# An Antibody Fv Against an SMI1/KNR4 Family Protein from Chitiniphilus

The target is an SMI1/KNR4 family protein from Chitiniphilus: MEEGWGTTIFSDPAFEHLVAELHFDGNFLLLLDRDDGRDSISISFPDPAQKGAMHTRVKLSDFMSALIAAVENLNR

The starting antibody, heavy chain then light chain, each numbered sequentially: VH: EVQLVESGGGLVKPGGSLRLSCAASGYTINVGPVHWVRQAPGKGLEWIGYINPALGRTHYNEKFKTRFTISVDKAKNSAYLQMNSLRAEDTAVYYCTRHEWDILGLAYWGQGTLVTVSS VL: DIQMTQSPSSLSASVGDRVTITCRASEDIDGYLAWYQQKPGKVPKLLIYDASKLQTGVPSRFSGTGSGTDYTLTISSLQPEDVATYFCQQLGSADPTFGQGTKLEIK

Backbone model:
């Protein structure tokens, strides 16, 4: 089994442009889309309550900022 | 190494049904779409559709949408193509295939399974 | 659906020749084009992705170029083992359509 991080790029009919799915050890973690532009990537996550559904579509830049802030708070 | 192996092809009469299997090894089938592509004898490649196993989302070439269904069984690490109402023009070699990691291109192909639809 | 039209449908060339095969999309596909080689009796093999990037293990005599609707596969010096049918495929839409193929033979 090939393990670690993996990315699959493809066209999904729910999106106007290509998407990327990020996997770790065969587990689907998140989806990236660029329907709002190449400089405005959005990130979405699998909905734990509805199998096969996605939720929480936010801008990647906002997600990264929140993640950095959470790490800084954790290390206080 | 990643491998895909198709099976289930054979001779079937017009109007019949057949289920093809695509057994994956060397990776977890949940990782990325699995496509089905066919090739009639002496003809070109024709995209049938795909399944994105992570989302359970399928998408089909409109030509096949009413007769063909793609599914996945994660426990068996396998994808399937259910073909109904088969016609002579469905005679072809059927491939399952998937993208190379991080690129937009179908790099992994099975050896194909032949379906012959004939009276 | 985006239609992909290859030219020529077939061609014959001599060993050492420079060979070009073209692929035209019915609308702009933003460089999301792959080229495949299918040798007689074999399965398709990915040669080129993103119009111009060589897949691992593909000989450097193969190259791709193009943008928008017009794309070209080039074999800089044809070898006997390059006898095959070549297919383009657009992957910029949910319906990743193939061209009809170009059969390449050695004179």
């Amino acid at each position: 089994m090939e393990e670690g991080w993996g990315t699959t790029i493809f066209s999904d009919p729910a999106f106007e442009h290509l998407v990327a799915e990020l996997h770790f050890d065969g587990n689907f973690l998140l989806l990236l889309d660029r329907d709002d532009g190449r400089d405005s990537i959005s990130i979405s996550f699998p909905d734990p309550a509805q199998k096969g559904a996605m939720h929480t579509r936010v801008k990647l830049s906002d997600f990264m900022s929140a993640l950095i802030a959470a790490v800084e708070n954790l290390n206080r | 190494e990643v491998q895909l192996v198709e099976s289930g092809g054979g001779l079937v009469k017009p109007g019949g049904s057949l289920r093809l299997s695509c057994a994956a090894s060397g990776y977890t089938i949940n990782v990325g779409p699995v496509h089905w592509v066919r090739q009639a004898p002496g003809k070109g490649l024709e995209w049938i559709g795909y399944i994105n196993p992570a989302l359970g989302r399928t998408h089909y070439n409109e030509k096949f949408k009413t007769r063909f269904t793609i599914s996945v069984d994660k426990a068996k690490n396998s994808a399937y193509l259910q073909m109904n109402s088969l016609r002579a023009e469905d005679t072809a070699v059927y491939y399952c295939t998937r993208h190379e990691w991080d690129i937009l291109g179908l790099a992994y192909w099975g050896q194909g399974t032949l379906v012959t639809v004939s009276s | 659906d985006i239609q992909m039209t290859q030219s020529p449908s077939s061609l014959s060339a001599s060993v050492g020749d420079r060979v070009t095969i073209t692929c035209r999309a019915s609308e702009d596909i933003d460089g999301y084009l792959a080229w495949y080689q299918q040798k007689p009796g074999k399965v398709p093999k990915l040669l080129i992705y993103d119009a111009s990037k060589l897949q691992t293990g593909v000989p450097s005599r193969f190259s791709g170029t193009g943008s928008g609707t017009d794309y070209t596969l080039t074999i800089s010096s044809l070898q006997p083992e390059d006898v095959a049918t070549y297919f383009c495929q657009q992957l910029g839409s949910a319906d990743p359509t193939f061209g009809q193929g170009t059969k390449l033979e050695i004179k």

The structures and binding effects described here, plausible as they may be, are computed predictions and not measurements.

## 1. Heavy-chain L55D

State how replacing L55 with aspartate, in the heavy-chain CDR-H2 loop, alters the interaction between the starting antibody and the target.

The interaction is predicted to be diminished, so the starting antibody remains the current lead. There, L55 packs against the target's F28 and M54. D55 gives up both, sits against the target's G52, and brings a negative charge close to the target's E21. Repulsion between these like charges is a likely reason for the loss. Heavy-chain R57 also stops packing on the target's D12, and light-chain A94 loses a backbone hydrogen bond to the target's S11. Small gains elsewhere, including a salt bridge from light-chain D30 to the target's R34, do not make up for this.

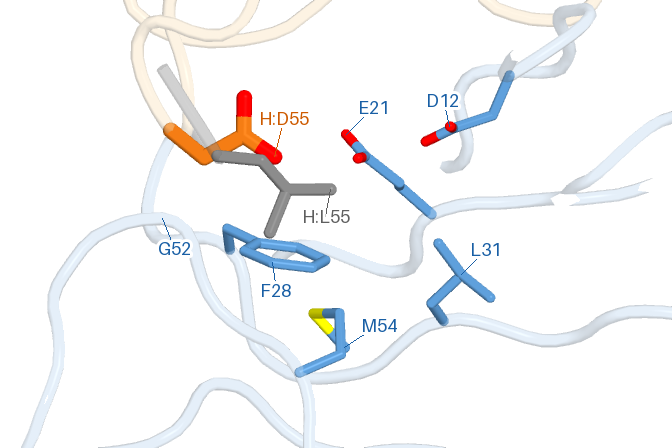
Close-up of heavy-chain L55D with target residues D12, E21, F28, L31, G52 and M54; the old side chain is gray, the new one orange and the target's residues blue. These views use one predicted model apiece and draw its polar contacts as dashes; some don't hold up in repeat predictions, and the text doesn't count them.

## 2. Heavy-chain V31D, A54V, H59V and D102T

Is complex formation with the target favoured or disfavoured by V31D in CDR-H1, A54V and H59V in CDR-H2, and D102T in CDR-H3, made together?

Strongly disfavoured, by prediction; the current lead stays. In it, V31 packs on the target's H23 and G26, A54 on F28 and H59 on P13, while D102 pairs backbone to backbone with the target's T7. The model cannot place the new design reliably against the target, so its contacts cannot be read. Nor can the loss be assigned to any one of the four replacements.

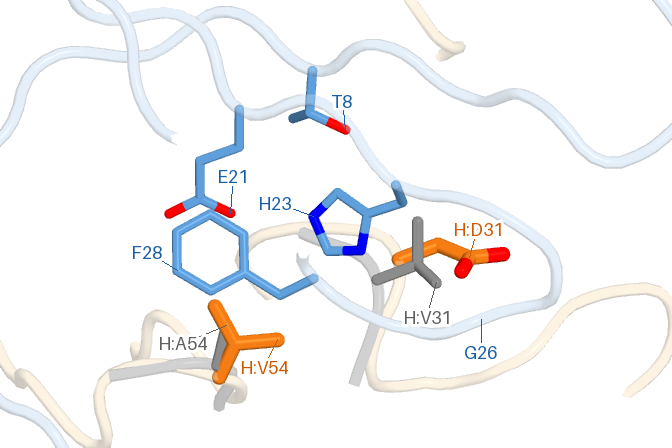
Close-up of heavy-chain V31D and A54V with target residues T8, E21, H23, G26 and F28.

## 3. Heavy-chain Y27R and N52A

Does the pair Y27R, in CDR-H1, and N52A, in CDR-H2, leave the binding affinity of the antibody intact?

No, predicted affinity increases, and by a large margin; this design becomes the current lead. Y27 makes only marginal contact with the target's M1, whereas R27 packs against the target's E2 and forms a salt bridge with it. N52 packs on the target's F10 and hydrogen-bonds to E21; A52 keeps the packing but loses the hydrogen bond. Heavy-chain Y50 now reaches F10 as well, and W101 reaches T7. The new pairing of opposite charges at E2 probably helps, but the two replacements were never separated.

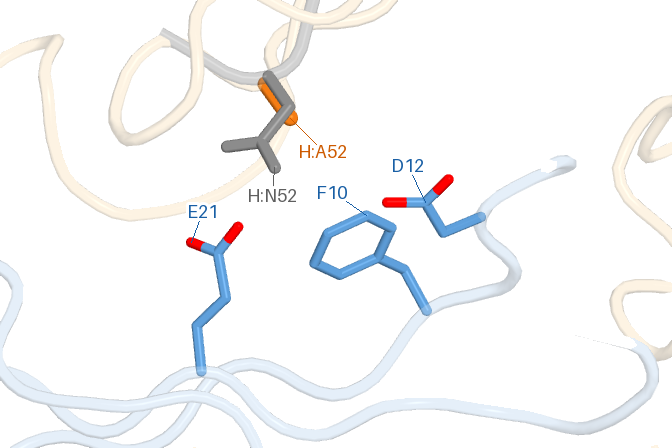
Close-up of heavy-chain N52A with target residues F10, D12 and E21.

## 4. Heavy-chain L55E with light-chain Y32W

Which direction does the affinity for the target move with L55E in CDR-H2 and Y32W in the light chain's CDR-L1?

Sharply downward, according to the prediction, and the current lead is kept. L55 in that lead packs on the target's F28, G52 and M54. E55 retains only G52 and puts its negative charge near the target's D12 and E21, where repulsion is to be expected. Light-chain Y32 packs on the target's L18 and hydrogen-bonds to R34 and R38; W32 keeps L18 but loses both hydrogen bonds. Either change could contribute, and their shares are unknown.

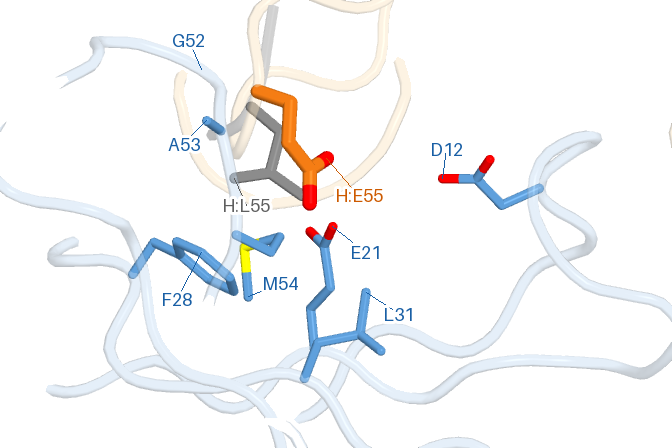
Close-up of heavy-chain L55E with target residues D12, E21, F28, L31, G52, A53 and M54.

## 5. Heavy-chain R27F, G32F, R57Y and D102I

If we make R27F and G32F in CDR-H1, R57Y in CDR-H2 and D102I in CDR-H3, do we lose affinity?

Yes, predicted affinity falls a long way, and the current lead stands. Two of the residues replaced are arginines with salt bridges to the target: R27 to E2 and R57 to D12. D102 holds its backbone pairing with the target's T7, and G32 lies at the edge of T8, E21 and H23. The new design has no dependable predicted pose. Losing two positive charges that face acidic residues may well matter, but the four effects cannot be told apart.

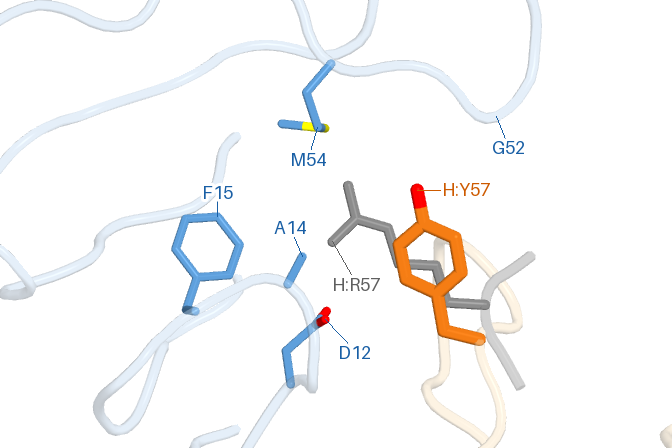
Close-up of heavy-chain R57Y with target residues D12, A14, F15, G52 and M54.

## 6. Heavy-chain A54F, L55Y and R57S with light-chain L91Q

State how A54F, L55Y and R57S, all in CDR-H2, together with L91Q in the light chain's CDR-L3, alter the interaction between the antibody and the target.

The interaction is predicted to be greatly diminished; the current lead does not change. F54 packs more widely than A54, adding the target's P46, G52 and M54 to F28. Y55 exchanges F28 for L31 while keeping G52 and M54. S57, however, only grazes the target's D12, where R57 forms a salt bridge. Light-chain residue 91 has the same slight contact with S11 and L18 either way. The lost salt bridge is a plausible cost that the extra aromatic packing does not repay, though the replacements came as a group.

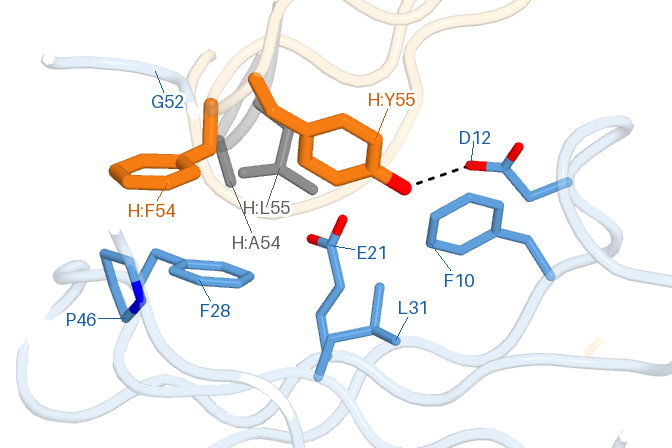
Close-up of heavy-chain L55Y and A54F with target residues F10, D12, E21, F28, L31, P46 and G52.

## 7. Heavy-chain L55S and R57Q

Is complex formation with the target favoured or disfavoured by L55S and R57Q, both in CDR-H2?

Disfavoured, the model predicts, so the current lead is retained. L55 packs on the target's F28, G52 and M54, but the short S55 only skims E21, G52 and A53. R57 has its salt bridge with the target's D12; Q57, which is uncharged, cannot form one and touches D12 only lightly. The design thus loses both greasy packing and a charge pair, a reasonable explanation for the result. A new backbone hydrogen bond from heavy-chain T28 to E2 is not enough to offset it.

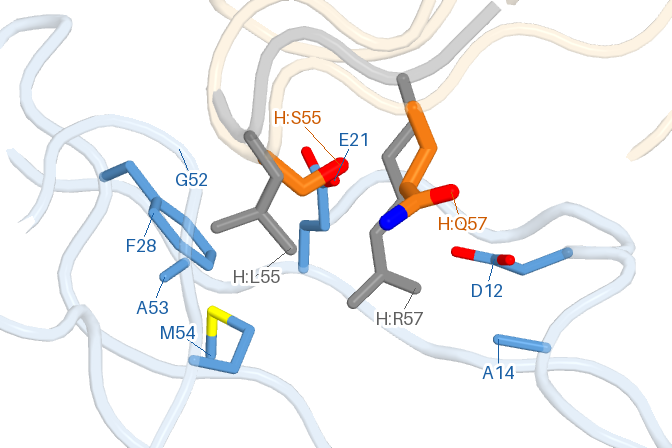
Close-up of heavy-chain L55S and R57Q with target residues D12, A14, E21, F28, G52, A53 and M54.

## 8. Heavy-chain G32A, A54M and R57L with light-chain Y32F

Does the set G32A in CDR-H1, A54M and R57L in CDR-H2, and light-chain Y32F in CDR-L1 leave the binding affinity of the antibody intact?

No, predicted affinity drops steeply, and the current lead holds. Before the change, A54 packs on the target's F28, R57 pairs with D12, and light-chain Y32 packs on L18 while hydrogen-bonding to R34 and R38. Heavy-chain G32 makes only slight contact. No trustworthy pose is predicted for the new design. Leucine cannot pair with D12, and phenylalanine lacks the hydroxyl that tyrosine can use for hydrogen bonds, so both are candidates for the loss; neither is isolated.

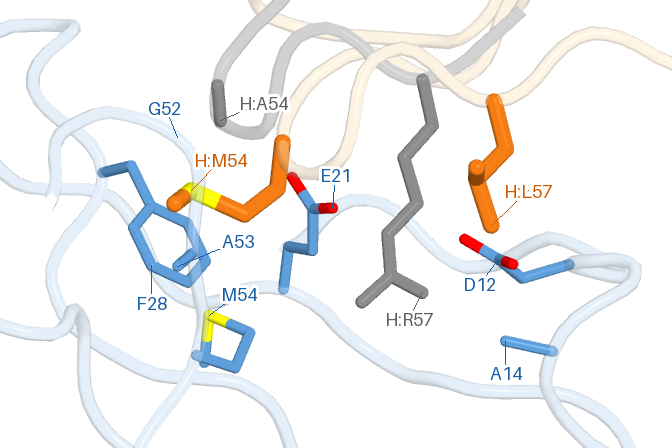
Close-up of heavy-chain A54M and R57L with target residues D12, A14, E21, F28, G52, A53 and M54.

## 9. Heavy-chain L55R

Which direction does the affinity for the target move with L55R in CDR-H2?

Upward, by prediction, and this design becomes the current lead. L55 packs on the target's F28, G52 and M54. R55 still packs on F28 and M54, adds L31, and forms salt bridges with both D12 and E21. A long side chain with a positive charge seems to suit a spot that is both greasy and acidic. Heavy-chain N30 also gains a hydrogen bond to the backbone of the target's G26, while R27 no longer packs on E2. As the only replacement made, L55R can be credited with the predicted gain.

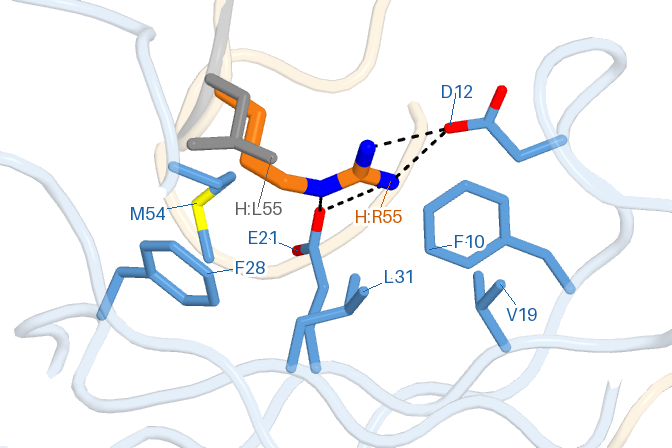
Close-up of heavy-chain L55R with target residues F10, D12, V19, E21, F28, L31 and M54.

## 10. Heavy-chain T28S, V31S, G56D and L104I

If we make T28S and V31S in CDR-H1, G56D in CDR-H2 and L104I in CDR-H3, do we lose affinity?

No, the prediction is that we gain it, and this design takes over as the current lead. T28 packs on the target's G26; S28 instead makes a hydrogen bond to E3 through its own backbone. V31 packs on H23 and G26, while S31 hydrogen-bonds to E3. D56 comes only marginally near the target's K51 and G52, and I104 packs on I9 and L18 just as L104 does. The new hydrogen bonds to E3 are the likeliest source of the gain, but no replacement was tested alone.

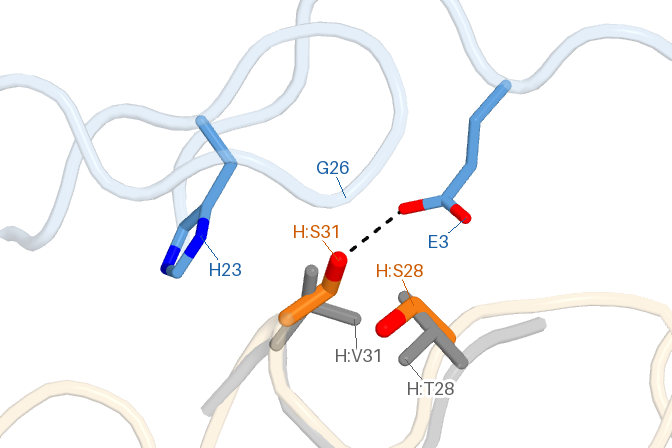
Close-up of heavy-chain V31S and T28S with target residues E3, H23 and G26.

## 11. Heavy-chain A52P with light-chain S93N

State how A52P in CDR-H2 and S93N in the light chain's CDR-L3 alter the interaction between the antibody and the target.

The interaction is predicted to be diminished, leaving the current lead in place. P52 packs on the target's F10, as A52 does. Light-chain S93 makes a backbone hydrogen bond to the target's S11, which N93 loses, keeping only a slight touch. Elsewhere, heavy-chain Y50 stops packing on F10, and R55 loses its salt bridge with E21. That missing charge pair may account for part of the decline, but which replacement causes it is unclear.

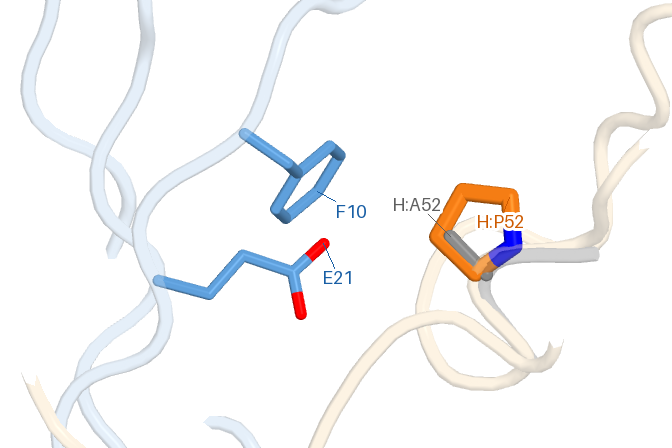
Close-up of heavy-chain A52P with target residues F10 and E21.

## 12. Heavy-chain N30D and I104Y

Is complex formation with the target favoured or disfavoured by N30D in CDR-H1 and I104Y in CDR-H3?

Strongly disfavoured, the model predicts; the current lead remains. N30 hydrogen-bonds to the backbone of the target's G26. D30 loses that bond and only brushes E21, H23 and G26. Y104 packs on the same I9 and L18 as I104. Heavy-chain K74 also ends up near the target's K51, an unhelpful meeting of like charges. The lost hydrogen bond probably hurts, yet these contacts seem too modest to explain so large a fall.

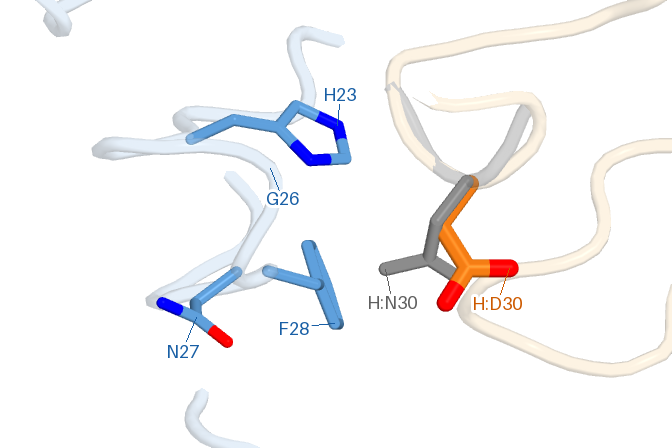
Close-up of heavy-chain N30D with target residues H23, G26, N27 and F28.

## 13. Heavy-chain P33Y, R55Y and H99R with light-chain Y32V

Does the combination of P33Y in CDR-H1, R55Y in CDR-H2, H99R in CDR-H3 and light-chain Y32V in CDR-L1 leave the binding affinity of the antibody intact?

No, predicted affinity drops heavily, and the current lead is unchanged. In that lead, P33 packs on the target's F10, R55 pairs with D12 and E21, and light-chain Y32 packs on L18 and hydrogen-bonds to R34 and R38. H99 has only light contact with I9 and F10. The new design's pose is too uncertain to interpret. Tyrosine cannot replace the charge of R55, nor valine the hydrogen bonds of Y32, so either could contribute.

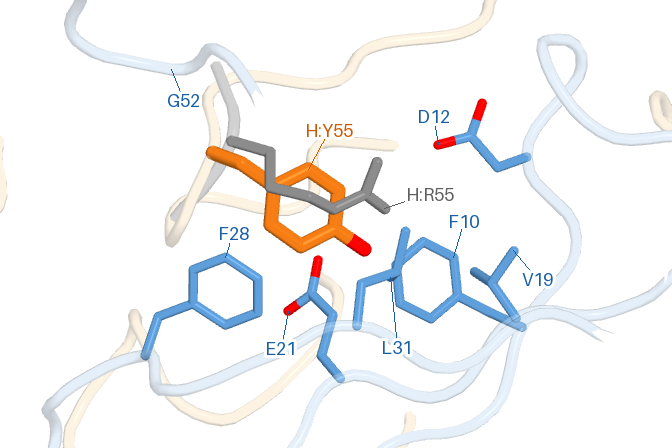
Close-up of heavy-chain R55Y, laid onto the earlier design's pose, with target residues F10, D12, V19, E21, F28, L31 and G52.

## 14. Heavy-chain R27D and G32T

Which direction does the affinity for the target move with R27D and G32T, both in CDR-H1?

Downward, by prediction, so the current lead is kept. R27 lies at the margin of the target's E3, and D27 has no lasting contact at all. T32 packs on T8, and heavy-chain W101 gains H23. Against that, three hydrogen bonds disappear: S28 and S31 to E3, and N30 to the backbone of G26. A negative charge near the acidic start of the target may be unwelcome, though G32T could equally have disturbed the loop.

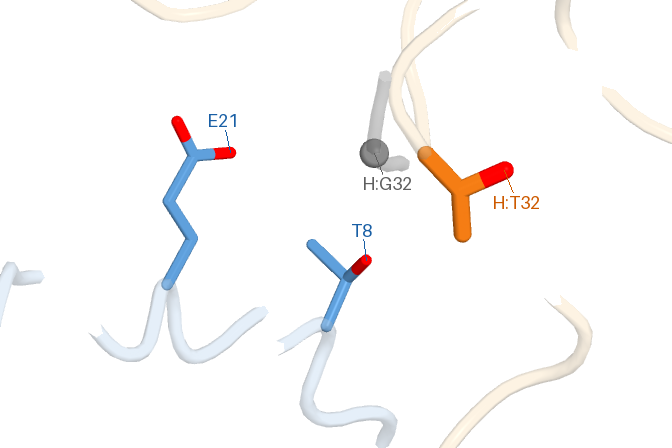
Close-up of heavy-chain G32T with target residues T8 and E21.

## 15. Heavy-chain P33Q and D102N

If we make P33Q in CDR-H1 and D102N in CDR-H3, do we lose affinity?

Yes, predicted affinity falls, and the current lead stays. Q33 still packs on the target's F10 and adds a hydrogen bond to the backbone of S11. N102 keeps the backbone pairing with T7. Heavy-chain S31 gains packing on H23, and light-chain L91 gains a backbone hydrogen bond to S11. In exchange, heavy-chain Y50 leaves F10, and light-chain A94 loses its backbone hydrogen bond to S11. Gains and losses look nearly balanced, so the contacts do not explain the decline.

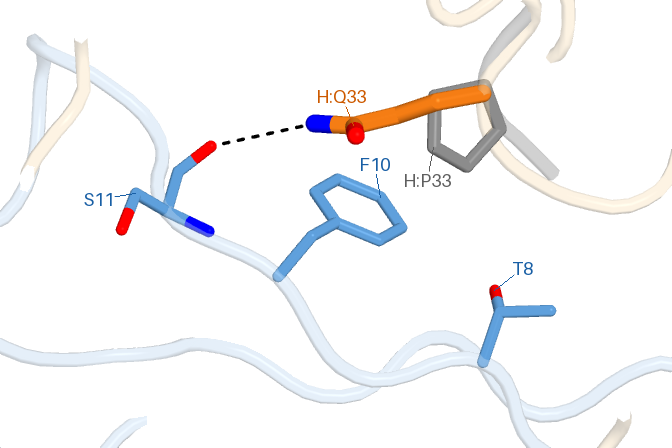
Close-up of heavy-chain P33Q with target residues T8, F10 and S11.

## 16. Heavy-chain P33Y

State how P33Y in CDR-H1, made alone, alters the interaction between the antibody and the target.

The interaction is predicted to be greatly diminished, and the current lead is not replaced. Y33 appears richer in contacts than P33: it packs on the target's T8, F10 and E21 and hydrogen-bonds to E21. Around it, however, heavy-chain A52 loses F10, light-chain Y32 loses its hydrogen bond to R38, and light-chain A94 no longer packs on P13. The larger side chain may be upsetting its neighbours, although other new contacts form and the size of the fall is not fully explained.

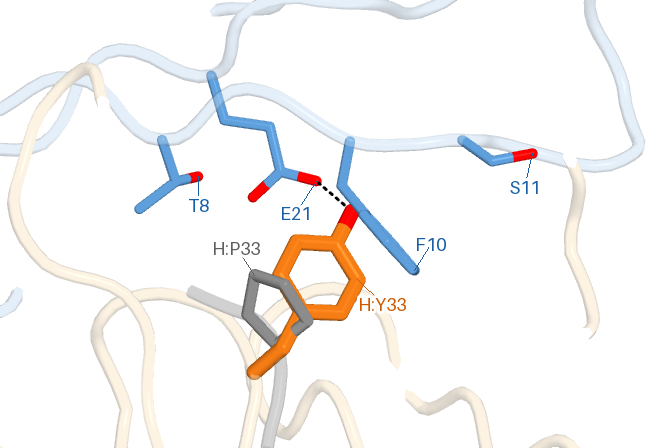
Close-up of heavy-chain P33Y with target residues T8, F10, S11 and E21.

## The best design

The best design overall is the one reached with T28S, V31S, G56D and L104I, which also carries Y27R, N52A and L55R, all in the heavy chain. It is predicted to bind far better than the starting antibody.

Its heavy chain, then its light chain: VH: EVQLVESGGGLVKPGGSLRLSCAASGRSINSGPVHWVRQAPGKGLEWIGYIAPARDRTHYNEKFKTRFTISVDKAKNSAYLQMNSLRAEDTAVYYCTRHEWDIIGLAYWGQGTLVTVSS VL: DIQMTQSPSSLSASVGDRVTITCRASEDIDGYLAWYQQKPGKVPKLLIYDASKLQTGVPSRFSGTGSGTDYTLTISSLQPEDVATYFCQQLGSADPTFGQGTKLEIK

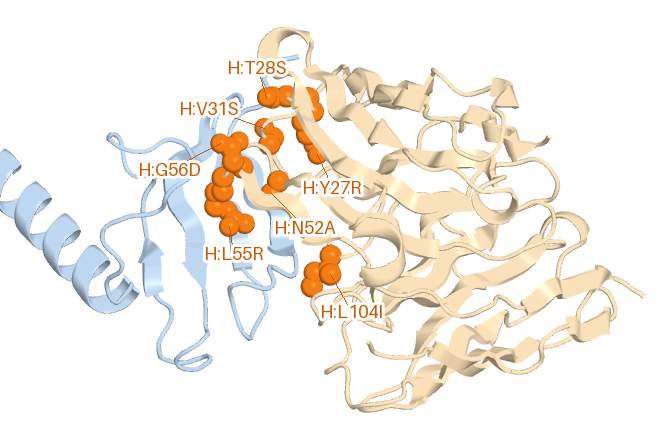
The whole complex, with the target pale blue, the antibody pale orange, and the side chains that differ from the start shown as orange spheres.

## What this target wants from a binder

The predictions favor positive charge where the target is acidic. Heavy-chain position 55 gives the clearest lesson: arginine, tested alone, reaches D12 and E21 while still packing on F28, L31 and M54. Aspartate, also tested alone, is predicted to weaken binding, and designs with glutamate, serine or tyrosine there lose too. Arginine at heavy-chain 57 pairs with D12, and every design that replaces it does worse, though always alongside other changes.

Around F10, compact residues look best. Proline at heavy-chain 33 is favored over tyrosine, which fails even alone, and A52 packs there without needing a polar group. A54 beside F28 is best left small: no design with a larger residue there improves, though none tests it alone.

Near E3 and G26, small or polar CDR-H1 side chains, S28, N30 and S31, supply hydrogen bonds. An aliphatic residue at heavy-chain 104 suits I9 and L18. On the light chain, Y32 is worth keeping for L18, R34 and R38, and S93 and A94 for their backbone hydrogen bonds to S11; the evidence for these comes only from grouped changes.

What to avoid, then, is negative charge facing D12 or E21, loss of the arginines that answer them, and bulk at heavy-chain 33. A new contact is not a gain in itself: Y33 makes several, and its design is still predicted to bind far less well.